Biochemist: A tryptophan sits in a loop at this site, near a strand bearing two tyrosines. The target is a Rhizobiaceae protein containing the 3' DNA-binding domain of primosomal protein N'.

Its sequence is: MTEATALLVAAVKFKWQKDDKTYDYFIPNGLAPLVEVGRKVVVETARGETTVEVVSIKSESEKAQKTILRIVEPEVADEGEKA

The starting nanobody, numbered sequentially like the target, is: QVQLQESGGGLVQAGGSLRLSCAASGGIDKYQIMAWFRQAPGKAREFAAGIRWAGGSTDYEDSVKGRFTISRDNAKNTMYLQMNSLKPEDTAVYYCAAMFVPYDDYPIRPEDVDYWGKGTQVTVSS

Predicted starting complex, target first:
Amino acid sequence: MTEATALLVAAVKFKWQKDDKTYDYFIPNGLAPLVEVGRKVVVETARGETTVEVVSIKSESEKAQKTILRIVEPEVADEGEKA
Amino acid sequence: QVQLQESGGGLVQAGGSLRLSCAASGGIDKYQIMAWFRQAPGKAREFAAGIRWAGGSTDYEDSVKGRFTISRDNAKNTMYLQMNSLKPEDTAVYYCAAMFVPYDDYPIRPEDVDYWGKGTQVTVSS
Repeated sequence: MTEATALLVAAVKFKWQKDDKTYDYFIPNGLAPLVEVGRKVVVETARGETTVEVVSIKSESEKAQKTILRIVEPEVADEGEKA
Repeated sequence: QVQLQESGGGLVQAGGSLRLSCAASGGIDKYQIMAWFRQAPGKAREFAAGIRWAGGSTDYEDSVKGRFTISRDNAKNTMYLQMNSLKPEDTAVYYCAAMFVPYDDYPIRPEDVDYWGKGTQVTVSS
């Protein structure tokens, strides 16, 4: 049974920012299991796609209007071995 | 390290006009929204007008729409607020604000402002 479920929201920060200000993006349902605090994700911005860091996850937002595009794969030691 | 300096405030009779200026320095190009907020005596600081650095789109609070015009001069890194047909209700301290938003439709709220100016007083007498 599929119902219209409100998307979770990631509060993200941009790398160039010195303060803790965050910006809200929706988490698509397909990415929700993969998004956690500390995760690097790719978002759309007015200047193109940008990698940001997830600072918190919340159930609603008055500000979010765009979604996370994809996650950035976490570093895994065996990936560095070109296996 | 963005610095904002307002000027142009003063006392004016109802029906008159003022033009406020906000000079910006210190890397303002990363902050894609500049805006004017105002705070009347005893009230919260409220959005009045905003302008996007790129593209130049503008937004206005309903009570000032048609009377106020926000604009900017990119060569001088200066934002302006032309205030016409002023009313006593427009009496407030006007604050220049700069904020980064990730995309065009992101809301403009005082809690999202990254840098504030010192404010300039506008007083409209009857």

Structural biologist: All the structures and binding effects here come from prediction, with nothing measured at the bench. The nanobody starts out gripping mainly with CDR3, which includes its residues 100 to 114.

Biochemist: The first mutant has tyrosine in place of Phe100 and lysine in place of Arg109. Phe100 lies against target Phe14, Trp16 and Tyr23, while Arg109 has no lasting contact. Is it worth synthesizing for tighter binding?

Structural biologist: Likely yes: predicted binding improves, so it becomes the current lead. Tyr100 keeps the same partners and Lys109 gains none, which leaves the improvement unexplained.

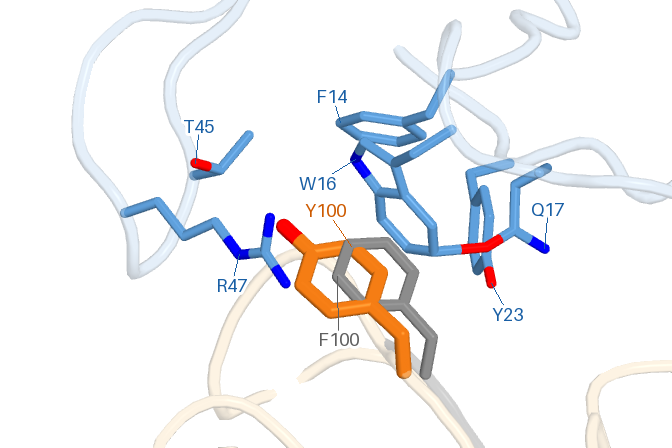
Tyrosine in place of Phe100 near target Phe14, Trp16 and Tyr23, with the old side chain gray, the new orange and the target blue. These views use one predicted model apiece and draw its polar contacts as dashes; only those that persist from model to model count as bonds in the text.

Biochemist: Take threonine in place of Tyr100 and leucine in place of Tyr103. Tyr100 meets that aromatic cluster; Tyr103 rests on target Tyr25, Gln65 and Lys66, hydrogen-bonding to Gln65's backbone. Would this improve our hit?

Structural biologist: No, it is a large predicted setback, with no reliable binding arrangement. Losing two broad rings probably costs much of the contact surface, though I can't divide the blame.

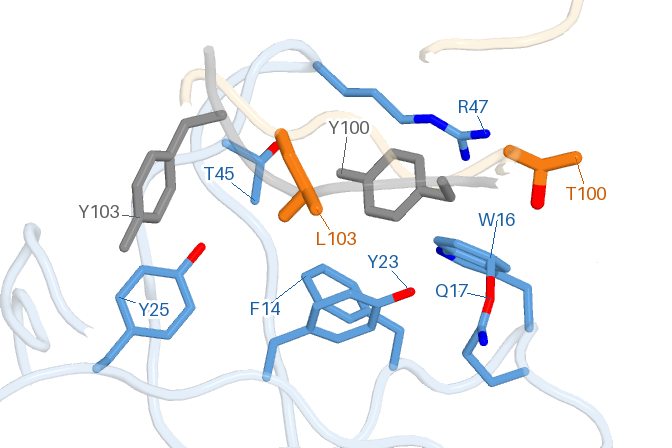
Threonine at 100 and leucine at 103, overlaid on the earlier pose near target Trp16, Tyr23 and Tyr25.

Biochemist: So if I introduce arginine in place of Tyr103 and glutamate in place of Asp105, both of which hydrogen-bond to target Gln65, does binding go down?

Structural biologist: Yes, predicted binding drops steeply, and the pose is uncertain. Arginine may be a poor substitute for a ring beside the positive target Lys66, but glutamate could contribute too.

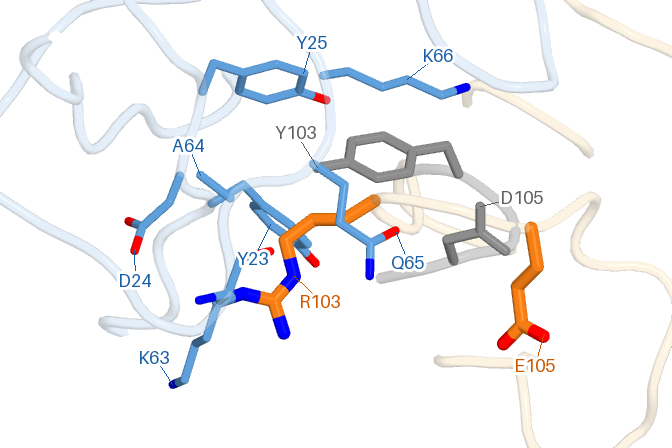
Arginine at 103 and glutamate at 105 near target Tyr25, Gln65 and Lys66.

Biochemist: Consider valine in place of Tyr103, leucine in place of Tyr106 and valine in place of Pro107. Tyr103 lies on target Tyr25. Tyr106 touches target Tyr23 and Lys63 and bonds to Asp24's backbone; Pro107 also touches that lysine. Do we gain affinity?

Structural biologist: No, computed affinity falls sharply, without a dependable pose. Aliphatic side chains cannot supply the tyrosines' hydrogen bonds, and removing proline may loosen the loop.

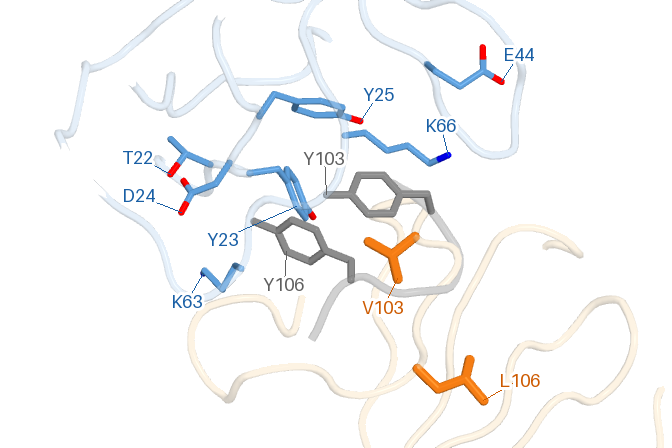
Valine at 103 and leucine at 106, overlaid on the earlier pose near target Tyr23, Asp24 and Tyr25.

Biochemist: What about asparagine in place of Tyr106, which reaches target Asp24, and glutamate in place of Asp114, which salt-bridges to target Lys21? Is that worth making?

Structural biologist: No, it is predicted to bind far worse, and its placement is doubtful. Glutamate preserves the charge, so I suspect asparagine, which can hydrogen-bond but lacks tyrosine's reach and flat face.

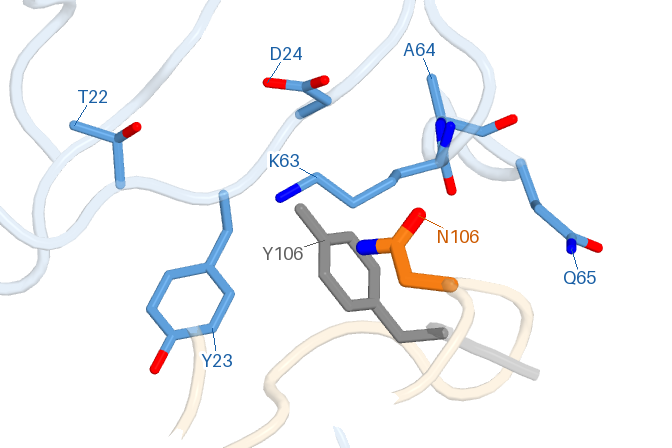
Asparagine at 106, overlaid on the earlier pose near target Tyr23, Asp24 and Lys63.

Biochemist: Try methionine in place of Tyr103, threonine in place of Asp105 and aspartate in place of Glu111. The first two contact target Gln65, and Glu111 grazes target Lys21. Would that beat the current lead?

Structural biologist: No, the model shows a major setback and no convincing complex. Flexible methionine offers neither ring nor hydroxyl, which may matter, although the other swaps cloud the cause.

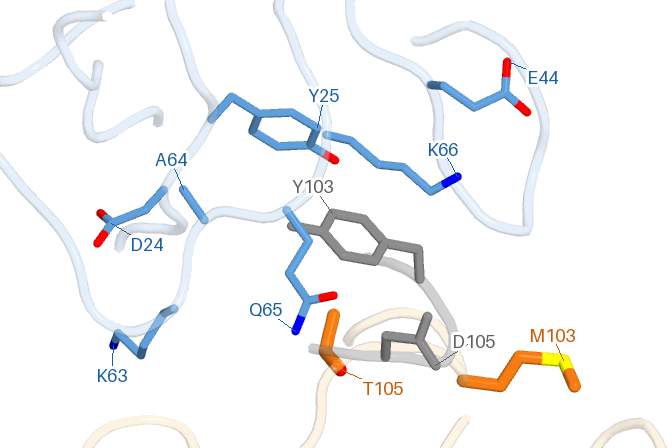
Methionine at 103 and threonine at 105, overlaid on the earlier pose near target Tyr25, Gln65 and Lys66.

Biochemist: With serine in place of Asp114, the salt-bridge partner of target Lys21, does binding go down?

Structural biologist: No, predicted binding goes up, and this becomes the current lead. Ser114 hydrogen-bonds to target Asp19. The starting design has Asp114 near that same acid, so a neutral hydroxyl probably turns repulsion into attraction, outweighing the lost bridge.

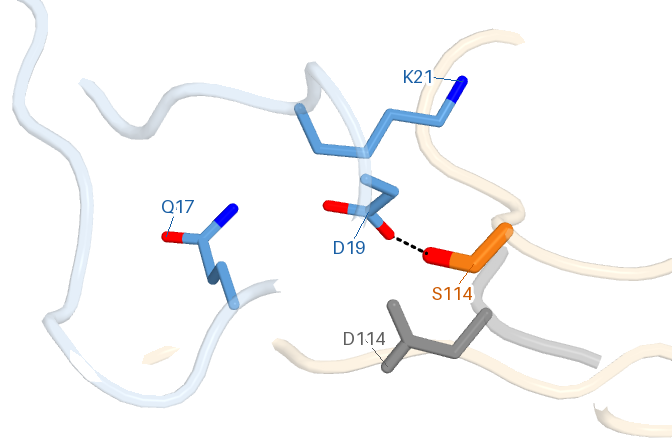
Serine in place of Asp114 beside target Asp19 and Lys21.

Biochemist: Next is leucine in place of both Tyr100 and Tyr106, with asparagine in place of Asp112. Both tyrosines touch target Tyr23, and Asp112 now salt-bridges to target Lys63. Is this an affinity gain?

Structural biologist: No, modelled affinity is greatly reduced, and the docking is unreliable. Two rings and a charge pair disappear together, and any of those losses could be responsible.

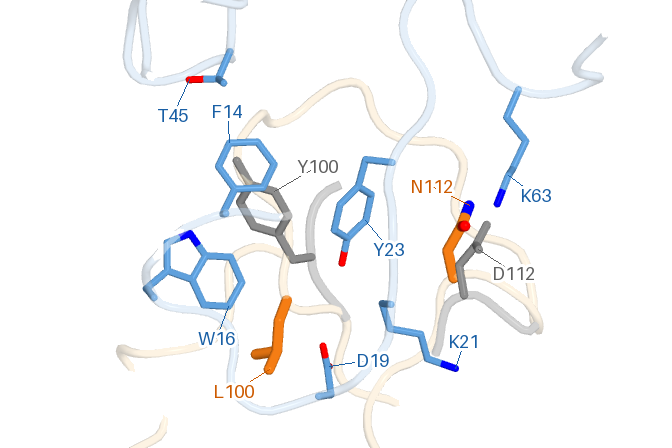
Leucine at 100 and asparagine at 112, overlaid on the earlier pose near target Trp16, Tyr23 and Lys63.

Biochemist: Is tyrosine in place of Asp105, with lysine in place of Glu111, worth synthesizing? Asp105 now only brushes target Gln65, and Glu111's backbone bonds to target Lys21.

Structural biologist: No, expect much weaker binding; no trustworthy pose emerges. Both swaps remove negative charge facing a lysine-rich surface, and Lys111 may add outright repulsion.

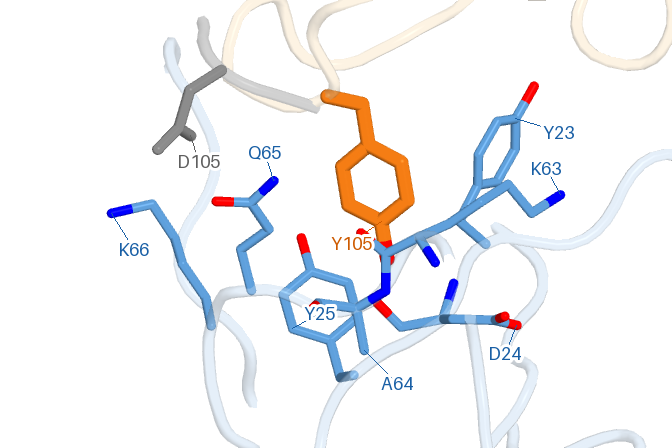
Tyrosine at 105, overlaid on the earlier pose near target Lys63, Gln65 and Lys66.

Biochemist: Now histidine in place of Tyr31, in CDR1, and tyrosine in place of Lys109. Tyr31 leans on target Trp16, and Lys109 by now pairs with target Glu62. Would switching help?

Structural biologist: No, it is predicted to be a lateral change, so the current lead stays. His31 still meets target Trp16, and Tyr109 trades the salt bridge for packing on target Lys63. Binder Lys30 and Pro102 lose touch with target Trp16 and Tyr25, respectively. Gains and losses may cancel.

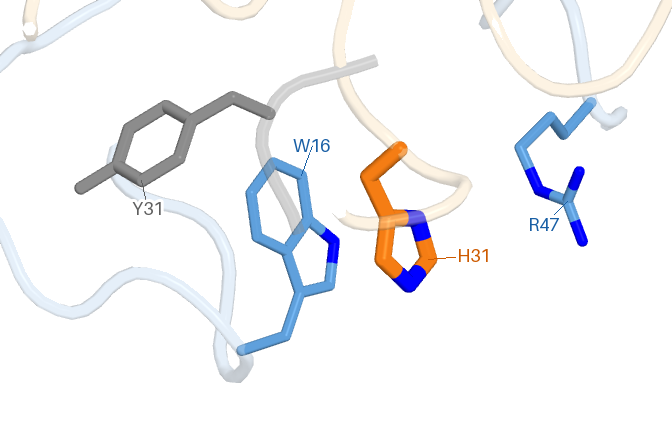
Histidine at 31 near target Trp16 and Arg47, with the old binder overlaid on the new pose.

Biochemist: Suppose I introduce serine in place of Asp29, histidine in place of Tyr31 and glutamate in place of Pro110. Only Tyr31 has a steady partner, target Trp16. Does binding drop?

Structural biologist: No, it rises in the prediction, and all three carry forward. His31 rests against target Arg47 and hydrogen-bonds to it, while Ser29 and Glu110 stay unengaged. Binder Lys109 now touches target Lys63, and Glu111 salt-bridges to it, though Lys30 and Pro102 lose the same contacts as before. The loops may settle differently, but no single swap earns the credit.

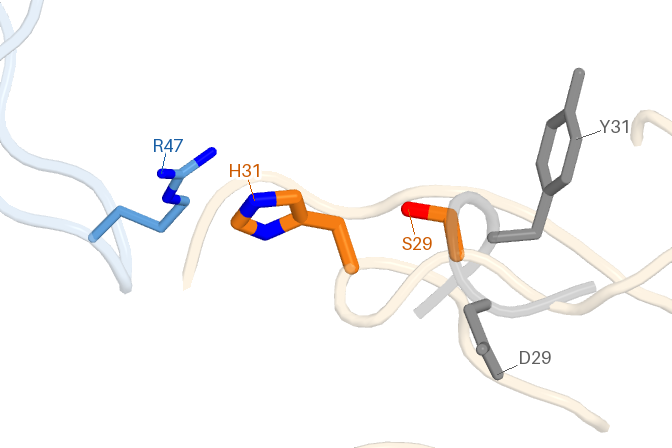
Histidine at 31 and serine at 29 near target Arg47, with the old binder overlaid on the new pose.

Biochemist: Does alanine in place of Pro102, with threonine in place of Tyr106, raise affinity? Pro102 nestles against target Phe14 and Tyr23 and bonds backbone to backbone with Ala46; Tyr106 still spans target Tyr23, Asp24 and Lys63.

Structural biologist: No, predicted affinity plunges, leaving the pose unresolved. Alanine probably relaxes a useful bend, and threonine looks too short to cover for tyrosine.

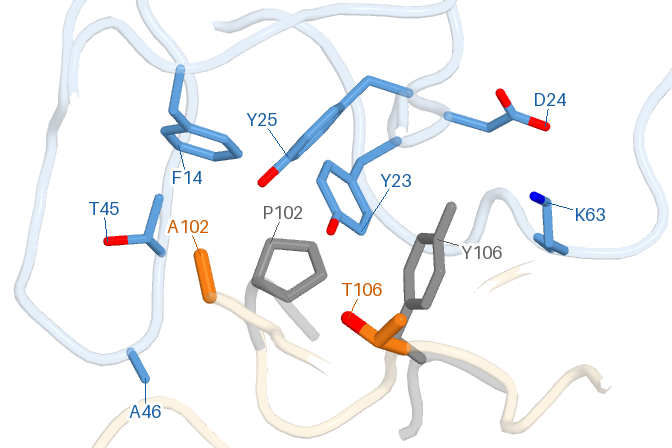
Alanine at 102 and threonine at 106, overlaid on the earlier pose near target Phe14, Tyr23 and Ala46.

Biochemist: Should I make asparagine in place of Asp105, which skims target Gln65, plus isoleucine in place of Tyr106, with its bond to target Asp24?

Structural biologist: No, computed binding is far weaker, with no credible placement. Polar and hydrophobic replacements at 106 have both fared badly, suggesting a need for ring and hydroxyl, though always alongside other swaps.

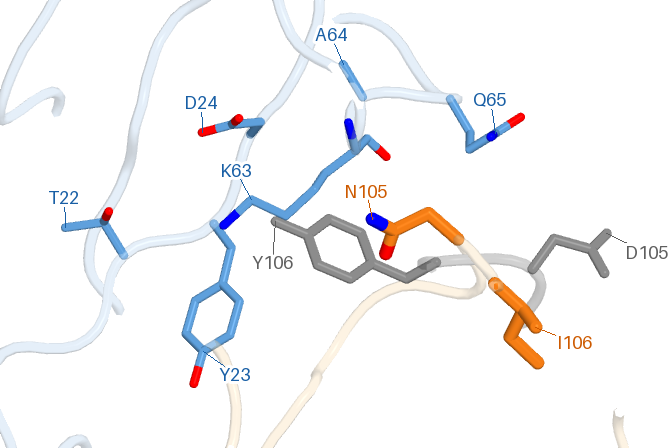
Isoleucine at 106 and asparagine at 105, overlaid on the earlier pose near target Tyr23, Asp24 and Gln65.

Biochemist: Would phenylalanine in place of Tyr100, against target Phe14, Trp16 and Tyr23, improve on the current lead?

Structural biologist: No, the prediction is about level, so Tyr100 stays. Phenylalanine touches the same three rings, and binder Pro102 regains target Tyr25. The hydroxyl seems dispensable here.

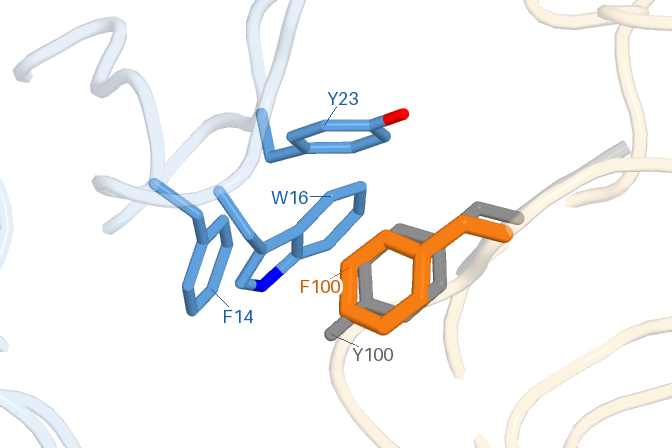
Phenylalanine in place of Tyr100 among target Phe14, Trp16 and Tyr23.

Biochemist: If I put leucine in place of Lys30 and alanine in place of Asp105, which only graze target Arg47 and Gln65 respectively, does binding fall?

Structural biologist: Yes, heavily in the model, and the pose becomes uncertain. Such slight contacts don't explain it. Asp105 might support the loop's shape or complement the target's positive charge, but Leu30 could also be responsible.

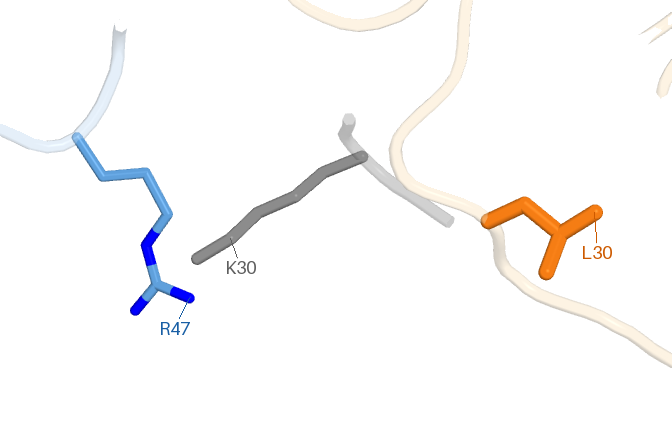
Leucine at 30, overlaid on the earlier pose near target Arg47.

Biochemist: Is phenylalanine in place of both Tyr100 and Ile108 a gain in affinity? Tyr100 sits in the target's aromatic cluster, while Ile108 has no stable target contact.

Structural biologist: Yes, predicted affinity improves, making this the current lead. Phe100 keeps its partners, and Phe108 has none. Binder His31 shifts its packing from target Arg47 to Trp16, and binder Asp112 settles against target Tyr23. Since Phe100 alone is neutral, Phe108 probably makes the difference, perhaps by bracing CDR3.

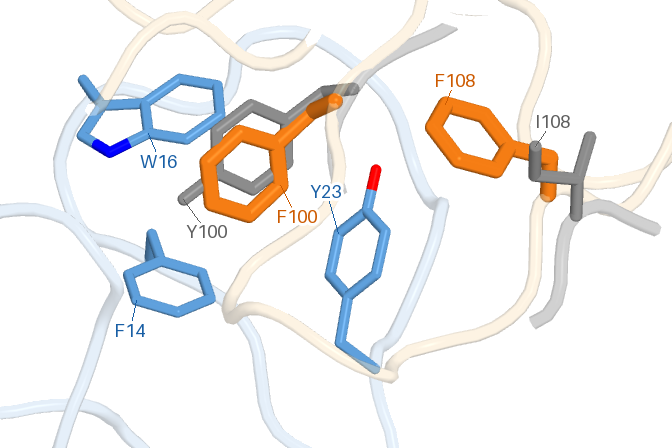
Phenylalanine at 100 and 108, with target Phe14, Trp16 and Tyr23.

Biochemist: Take serine in place of Asp105, still brushing target Gln65, and aspartate in place of Glu111, which bonds to target Lys21 and salt-bridges to Lys63. Is it worth synthesizing?

Structural biologist: No, it is expected to bind much worse, and I can't trust its pose. The shorter acid may miss target Lys63, or losing Asp105 may be the problem.

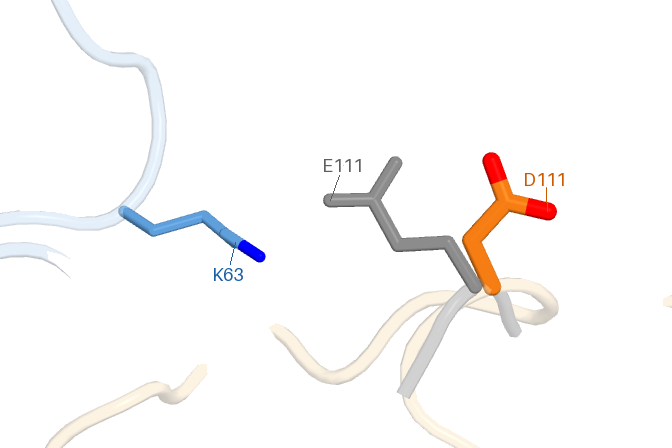
Aspartate at 111, overlaid on the earlier pose near target Lys63.

Biochemist: Which design comes out best overall?

Structural biologist: The mutant with Phe100 and Phe108, predicted to bind far better than the start, with a confidently modelled interface. It differs from the start by Ser29, His31, Phe108, Lys109, Glu110 and Ser114.

Its sequence is: QVQLQESGGGLVQAGGSLRLSCAASGGISKHQIMAWFRQAPGKAREFAAGIRWAGGSTDYEDSVKGRFTISRDNAKNTMYLQMNSLKPEDTAVYYCAAMFVPYDDYPFKEEDVSYWGKGTQVTVSS

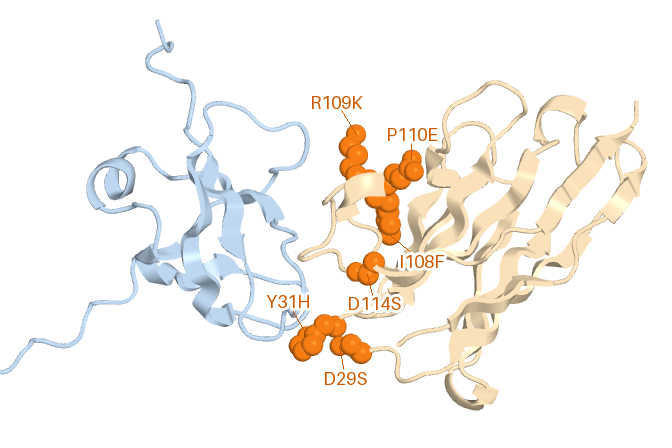
The final complex, with the target pale blue, the binder pale orange and side chains that differ from the start as orange spheres.

Biochemist: What does this target want from a binder?

Structural biologist: The predictions favor an aromatic core in CDR3. That means phenylalanine or tyrosine at 100 against target Phe14, Trp16 and Tyr23, with Pro102 alongside, bonded to target Ala46. Tyrosines at 103 and 106 pack against the target and hydrogen-bond to its backbone around Asp24 and Gln65.

Around that core, they favor acids at 111 and 112 for target Lys63, Lys109 opposite target Glu62, and neutral serine at 114 near target Asp19. His31 touches target Trp16, and Phe108 seems to help indirectly.

They argue against removing the core rings, shortening or reversing the charge of Glu111, and replacing Asp105 despite its slight contact. Those warnings all come from combined swaps, so each position's share remains uncertain.